The target is a hemerythrin family protein from Geobacteraceae. The site is a largely helical surface where the nonpolar L14, I18, L22, F49 and Y53 lie among charged residues such as E15, K21, D25 and K26.

Target sequence: MAVGWQDNLSIGVLEVDIQHKLLFDKFNSFLNAYAADGNTDQTLQMFWFLEAYAVTHFNEEEKLMLQAGYPALPAHRQKHQAFIDQINQLKERLKVEGLNQALVTAMTSFITSWLIQHISTEDRAIGDFINKRPAGYVSA

Starting binder, 68 residues: QEFREELRYFRAEYLPEFRREFKRQYRARGGSGRSGEEFRRELRRRESNFFRRYEEFLRAVLEFERAN

Predicted complex (target, then binder):
Amino acid sequence: MAVGWQDNLSIGVLEVDIQHKLLFDKFNSFLNAYAADGNTDQTLQMFWFLEAYAVTHFNEEEKLMLQAGYPALPAHRQKHQAFIDQINQLKERLKVEGLNQALVTAMTSFITSWLIQHISTEDRAIGDFINKRPAGYVSA
Amino acid sequence: QEFREELRYFRAEYLPEFRREFKRQYRARGGSGRSGEEFRRELRRRESNFFRRYEEFLRAVLEFERAN
Repeated sequence: MAVGWQDNLSIGVLEVDIQHKLLFDKFNSFLNAYAADGNTDQTLQMFWFLEAYAVTHFNEEEKLMLQAGYPALPAHRQKHQAFIDQINQLKERLKVEGLNQALVTAMTSFITSWLIQHISTEDRAIGDFINKRPAGYVSA
Repeated sequence: QEFREELRYFRAEYLPEFRREFKRQYRARGGSGRSGEEFRRELRRRESNFFRRYEEFLRAVLEFERAN
């Protein structure tokens, strides 16, 4: 089950909103590759790329929070770590089982629900904080 | 070629949206009464900066991927 970006997921920080859109694109690309080609090296590489993209995105978000003086940065960073820990558990299954439908279903259920919940709640709080400040605080 | 294809995809699919949202934000900051040349200069500056940052971001993604 693929989940696309919806405009109500915007947090009002342009660069972050676009990174979030790209994250959904990379996840959907992985799902499409699995549906077409199954457990191939190319499909596995798309999952590794998705992980790399997510981790790098979290690092950029945390830099933004630090630069903006976002007071809940430590709690937000813990949410990012919890995602990474869950991804690592799925990766251990992947190493043992290879990609299969049960594992892809578990990945889809976790990643889509986590992303939507996290963006809609924790990331939106970042946007609310930044957008109450003068324009240009995070532009450069 | 993955890097080049990702940049091409970003330019084709996301820069138009960036421009649309930038215009919305520019109007909200009271810029709607400014000259069209000033708007286009600021858009070009902001867009170029964002594209450069995305290029740096993508390099970091690929570096992380290779380390893991």

The binder meets this site with two helices. From helix 1, Y14 and F18 cover the target's I18 region, while E6 pairs with target K26. From helix 2, R46 pairs with target E15, F50 lies against target I18, and L58, V61 and L62 gather around target F49. All structures and outcomes here come from prediction, and none has been measured. Each design changes the template, meaning the best binder so far, and is compared with it.

The first design carries Y14K+F50H+F57D+E65V, and predicted binding is reduced. Binder K14 forms a salt bridge with target D25 but gives up the tyrosine's contacts with I18 and K21, and binder H50 loses target E15. Binder D57 keeps only target T56 from the phenylalanine's broad footprint and sits near the like-charged E60, while V65 adds target W48. Lost aromatic packing may be the cost, but no single change can be blamed.

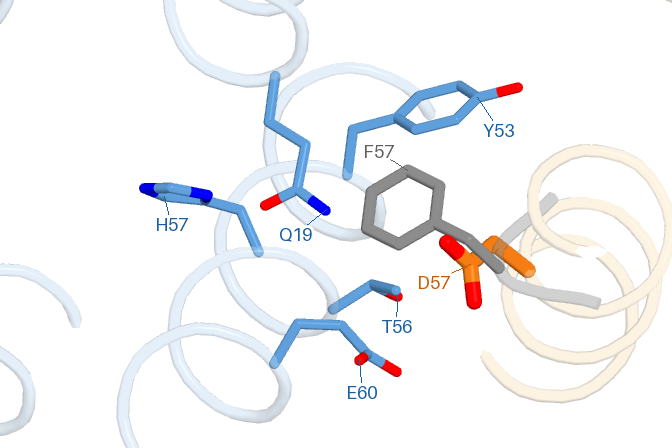
F57D beside target Q19, Y53, T56, H57 and E60, with the old side chain gray, the new one orange and target residues blue. Dashes in these pictures mark polar contacts in a single prediction; the text counts only contacts that most of the models share.

With E2M+E17D+R29E+F64I, predicted binding is essentially unchanged. Binder M2 rests on target F49 as the glutamate did, and position 29 stays out of contact. The shorter aspartate at 17 loses the salt bridge to target K21, and binder I64 keeps target A52 and V55 but not E51. Neither lost contact seems essential, and the starting binder remains the template.

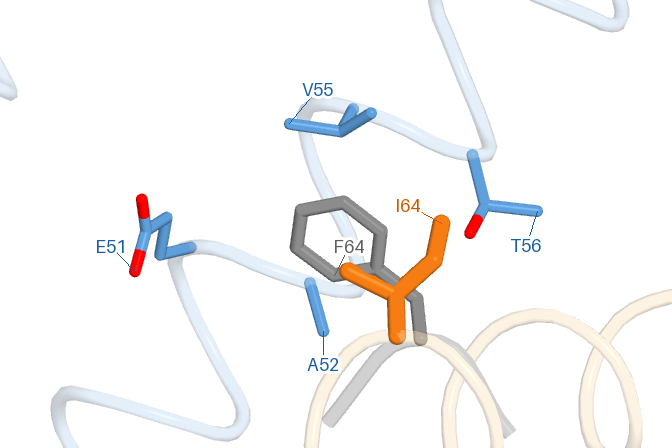
F64I with target E51, A52, V55 and T56.

Y14W+F18Q+Q25M+L58E is predicted to be strongly deleterious. The binder can no longer be placed reliably, so the new contacts are unknown. In the template, Y14 and F18 cover target I18 and its neighbors, and L58 meets target F49. Putting polar groups at 18 and 58 plausibly spoils both greasy patches, and tryptophan lacks the hydroxyl that Y14 can offer target D25.

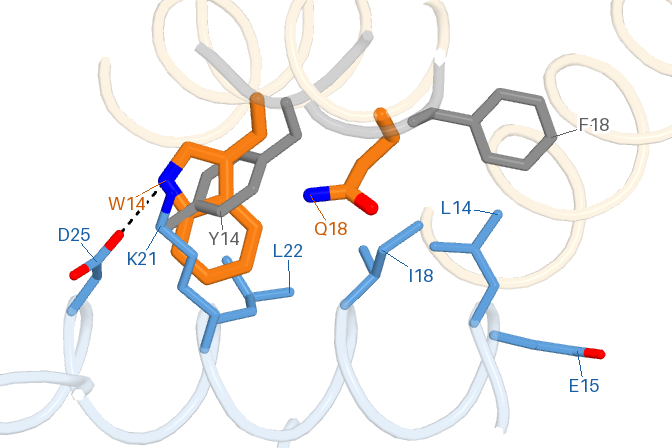
Y14W and F18Q with target L14, I18, K21, L22 and D25.

V61A+F64Y is predicted to be neutral and is not carried forward. Binder A61 reaches only target A52, where valine also touched F49, Y53 and T56. Binder Y64 preserves the phenylalanine's packing and adds a hydrogen bond to target E51. Either the loss and gain cancel, or this end of helix 2 is forgiving.

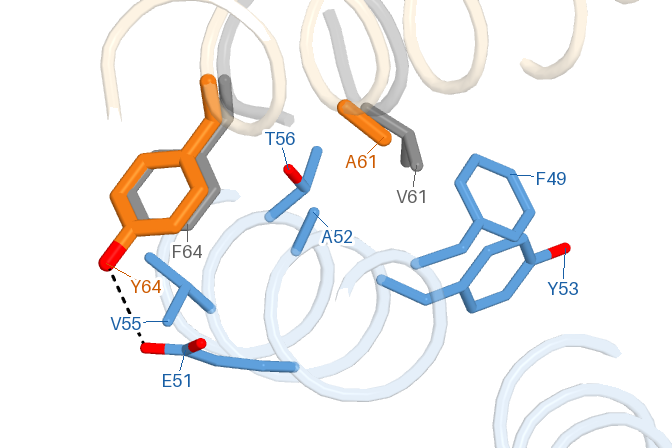
F64Y and V61A with target F49, E51, A52 and Y53.

Next comes Q1L+E21L+F22A+E65V, which greatly improves predicted binding and becomes the template. Binder L1, in the terminal loop, packs on target F49 where glutamine made no lasting contact, and V65 offers the same ring a nonpolar partner in place of an acid. On helix 1, L21 trades the glutamate's contact with target L14 for one with W5, and R20 gains a salt bridge to target D7. Binder A22 only grazes target L14. The likely gain is nonpolar contact with exposed aromatics at both ends of the site, though the credit belongs to the set.

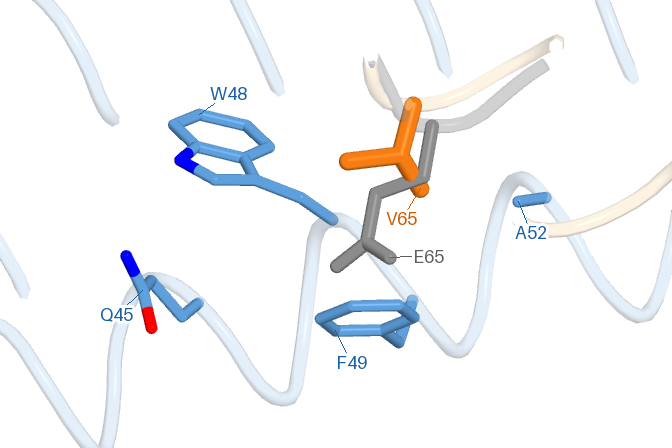
E65V with target Q45, W48, F49 and A52.

F18Q+A22D+L58I+L62M is far inferior by the score. The binder's F18 lay across target L14, E15 and I18, whereas glutamine merely brushes L14, and the neighboring Y14 also slips off target I18. Binder I58 still meets target Y53, but M62 leaves F49 and D22 finds no partner. Uncovering the target's I18 patch is a reasonable suspect.

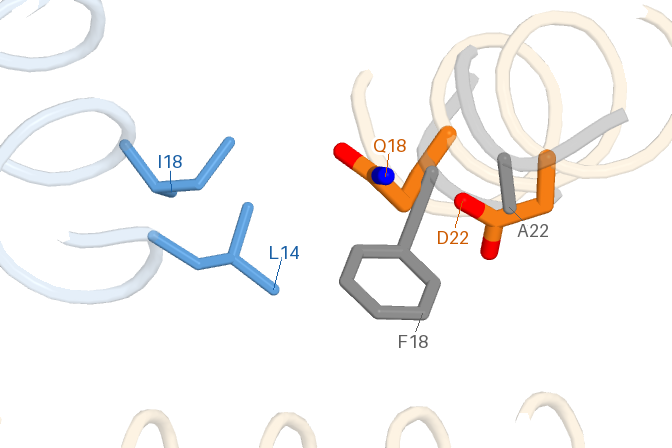
F18Q and A22D near target L14 and I18, with the old binder laid onto the new pose.

For E17Y+R46H, predicted binding is sharply reduced. Binder Y17 adds packing on target I18 while keeping K21. Histidine at 46, shorter than arginine and mostly uncharged, touches target L14 and loses the salt bridge to E15, which binder R53 takes up instead. The binder's links from L21 to target W5 and from R20 to target D7 also disappear, suggesting an unfavorable shift of helix 1.

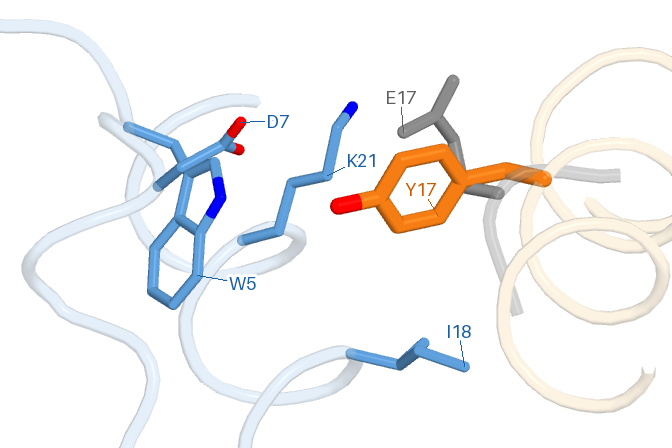
E17Y with target W5, D7, I18 and K21.

Y14Q+E17K+F18H+F57L is predicted to be very harmful, and the model finds no dependable binding position. These changes replace both aromatics over target I18 with more polar residues, put a positive charge where binder E17 lay against target K21, and shrink the side chain facing target Y53 and T56. Any of them could contribute.

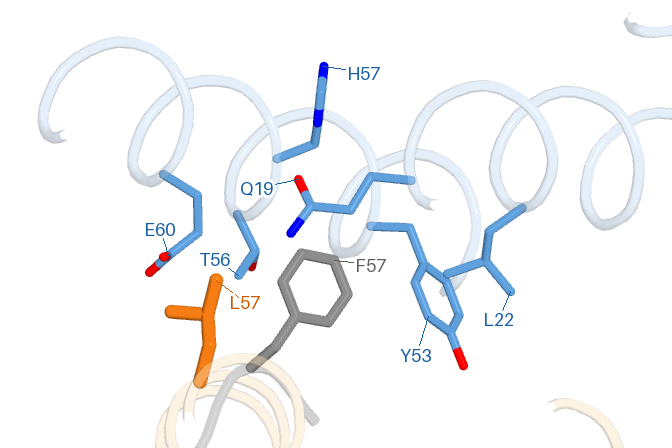
F57L near target Q19, Y53, T56 and E60, with the variant laid onto the earlier design's pose.

Predicted binding also falls steeply with F18I+V65Y. Isoleucine at binder 18 makes only glancing contact with target L14 and I18, so being hydrophobic may not suffice without the reach and flat face of phenylalanine. Binder Y65 touches target W48 as well as F49, but at the other end L21 leaves target W5 and R24 loses its salt bridge to target D7.

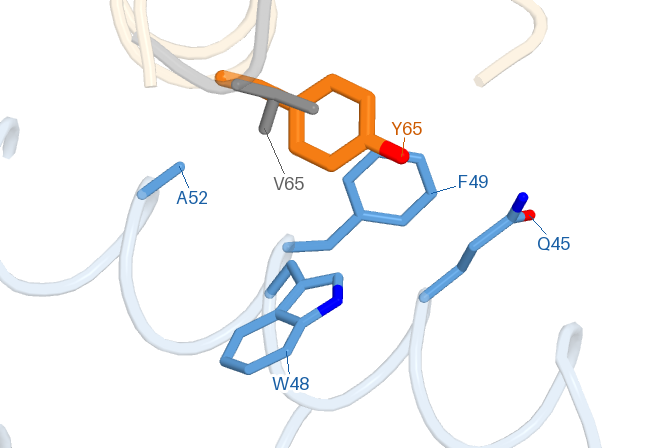
V65Y with target Q45, W48, F49 and A52.

L21E+Q25E+V61I+V65I scores as markedly inferior. Back as glutamate, binder 21 moves from target W5 to L14, and binder E25 loses the glutamine's hydrogen bond to the backbone of target G12. Binder R20 and R24 lose contacts with target D7. Both isoleucines pack on target F49, so the trouble more probably lies in bringing acids toward the already acidic region around target D7 and E15.

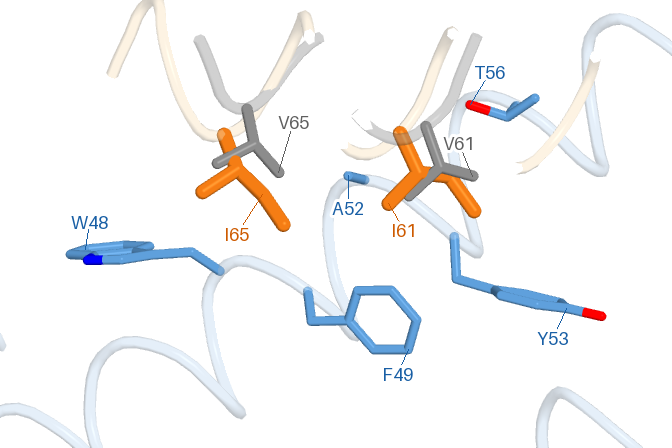
V61I and V65I with target W48, F49, A52 and Y53.

E6G+R46V+F57E+A60M is predicted to be highly deleterious, leaving no trustworthy complex to inspect. The changes remove the binder side chains that paired with target K26 and E15, and glycine may also weaken helix 1. Binder 57 trades its ring for an acid near target E60, while position 60, which only skimmed target T56, grows larger. Their separate effects cannot be told apart.

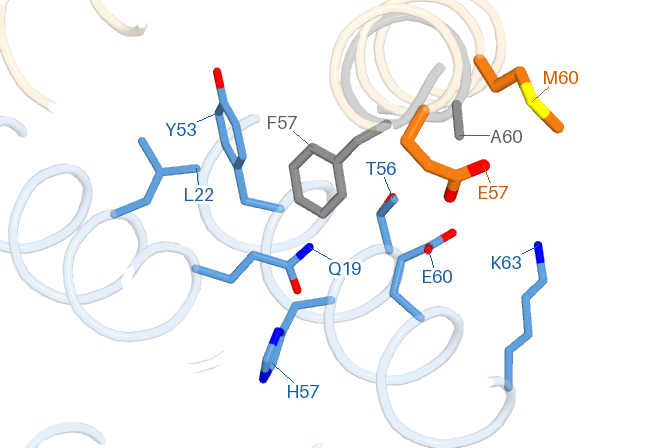
F57E and A60M near target Y53, T56, H57 and E60, with the variant laid onto the earlier design's pose.

With L1V+L21N+R29W+R46Q, predicted binding is greatly reduced. The shorter binder V1 no longer reaches target F49, N21 sits on target L14 instead of W5, and W29 makes no persistent contact. Neutral Q46 loses target E15. Binder R53 again supplies a salt bridge to that glutamate, but this does not appear to make up for the losses.

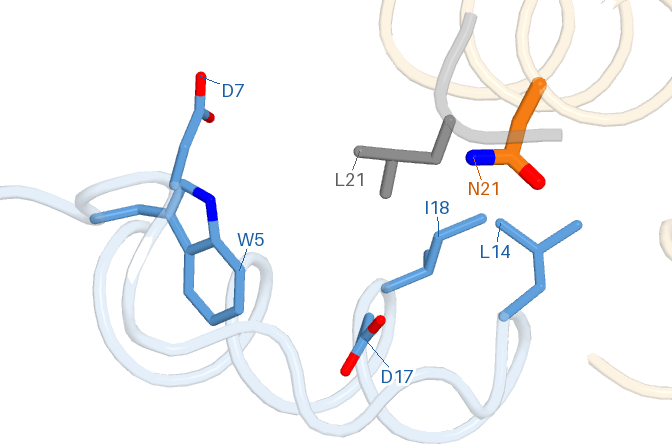
L21N with target W5, D7, L14 and I18.

E17I+L21E+F57Q+V65I is inferior by the score. Binder I17 moves from target K21 to I18, and I65 adds target W48. Binder Q57 covers less than phenylalanine but keeps target Y53 and hydrogen bonds to T56. Once more, a polar residue at binder 21 comes with the loss of target W5 and of the arginine contacts to D7, which suggests that leucine helps seat this end.

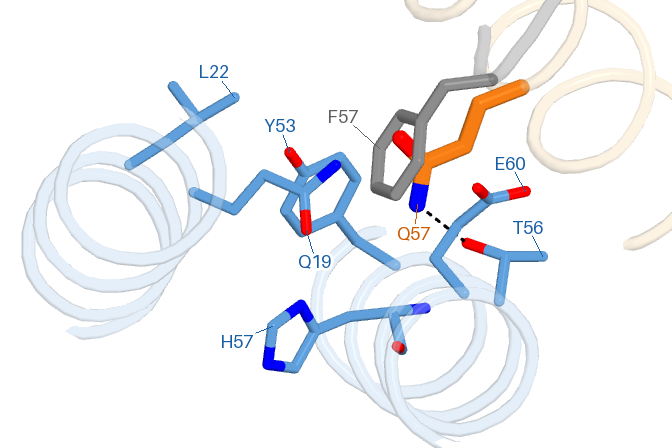
F57Q with target Q19, Y53, T56 and E60.

L1K+F50R is predicted to be severely harmful, and no reliable arrangement of the complex emerges. In the template, L1 lies on target F49 and F50 on target E15 and I18. Arginine might seem a good partner for that glutamate, but both changes put a charge against nonpolar surface, which probably costs more than any pairing returns.

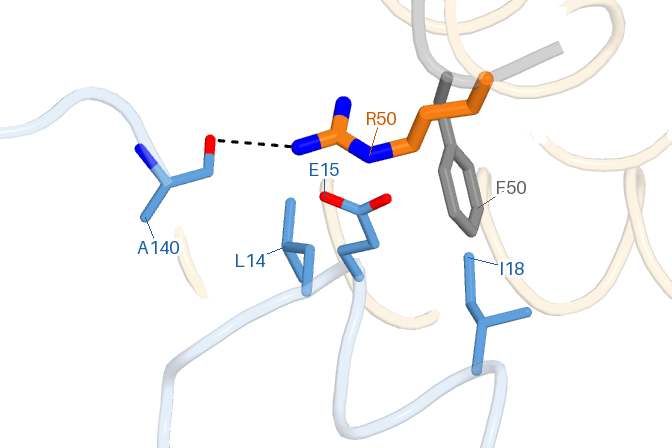
F50R with target L14, E15 and I18.

E47M+F57D is predicted to be beneficial and becomes the template. Neither glutamate nor methionine at binder 47 holds a contact with the target. Binder D57 gives up target Q19, Y53 and H57, retaining T56 and approaching the like-charged E60. Elsewhere, binder F50 gains target Q19, L1 gains Q45, and F10 moves from target I18 to L22. The binder may settle slightly differently, but the contacts do not really explain the gain, and neither change is tested alone. The result does show that the first design's loss cannot simply be pinned on F57D.

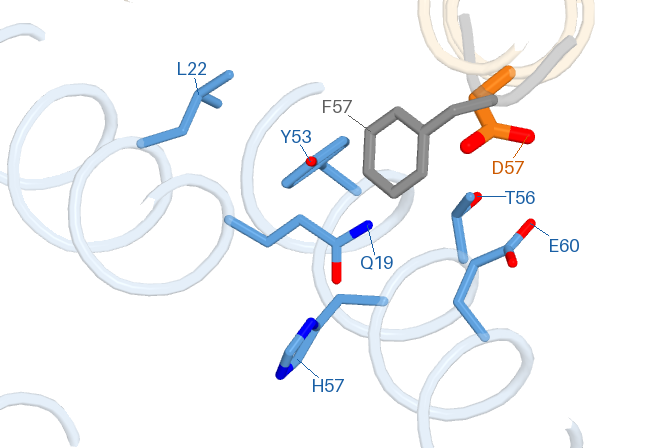
F57D with target Q19, L22, Y53, T56, H57 and E60.

Y9F+V61I is predicted to be harmless but no improvement, so the template stays. Binder 9 has no lasting target contact with either ring, and I61 packs on target F49, A52 and Y53 just as valine does. This tolerance suggests that V61I was not the main problem in the earlier design containing it.

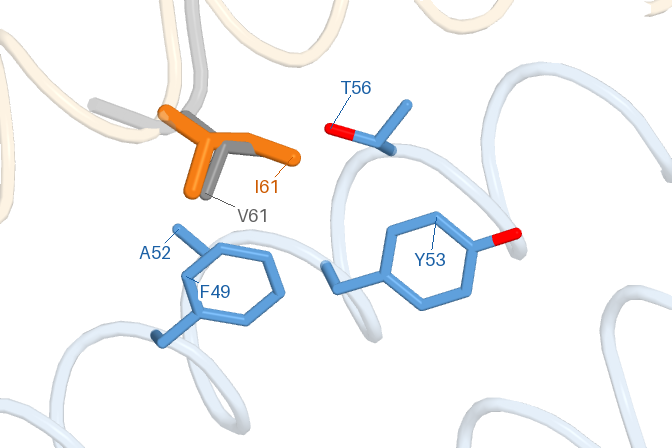
V61I with target F49, A52, Y53 and T56.

The best design overall is the starting binder with Q1L+E21L+F22A+E47M+F57D+E65V. Its interface is modelled with confidence, and its predicted binding is much improved over the start.

Final binder: LEFREELRYFRAEYLPEFRRLAKRQYRARGGSGRSGEEFRRELRRRMSNFFRRYEEDLRAVLEFVRAN

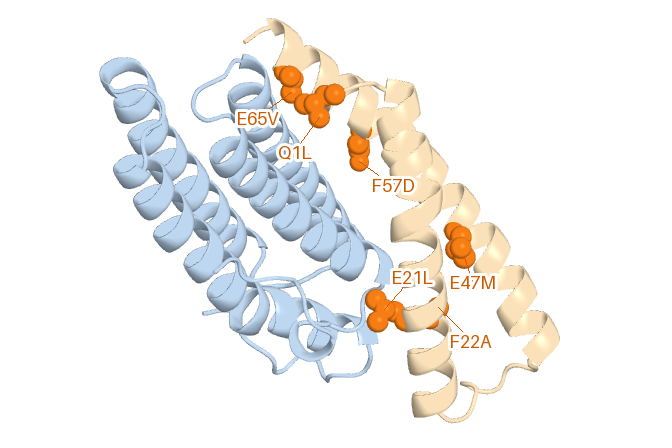
The final complex, with the target pale blue, the binder pale orange and side chains that differ from the start as orange spheres.

The predictions favor a binder that covers the target's L14, I18 and L22 with aromatics and reaches nonpolar side chains out to W5 and F49. Since changes always came in groups, each positional preference is an inference. The core appears to need binder Y14, with its hydrogen bond to target D25, along with F18 and F50; every design replacing one of these fares worse. Leucine is favored at binder 21 against target W5 and at binder 1 against target F49, a ring also enclosed by binder L58, V61, L62 and V65.

Around this packing, the favored designs match the target's charges, with binder R46 at target E15, R20 and R24 at target D7, and E6 at target K26. There is latitude at binder 9, 61 and 64, and position 57 need not be aromatic, although aspartate is the only replacement seen in an improved design. The predictions argue against polar or smaller residues in the aromatic core, polar residues at binder 21, charges facing target F49 or I18, and giving up the arginine at 46.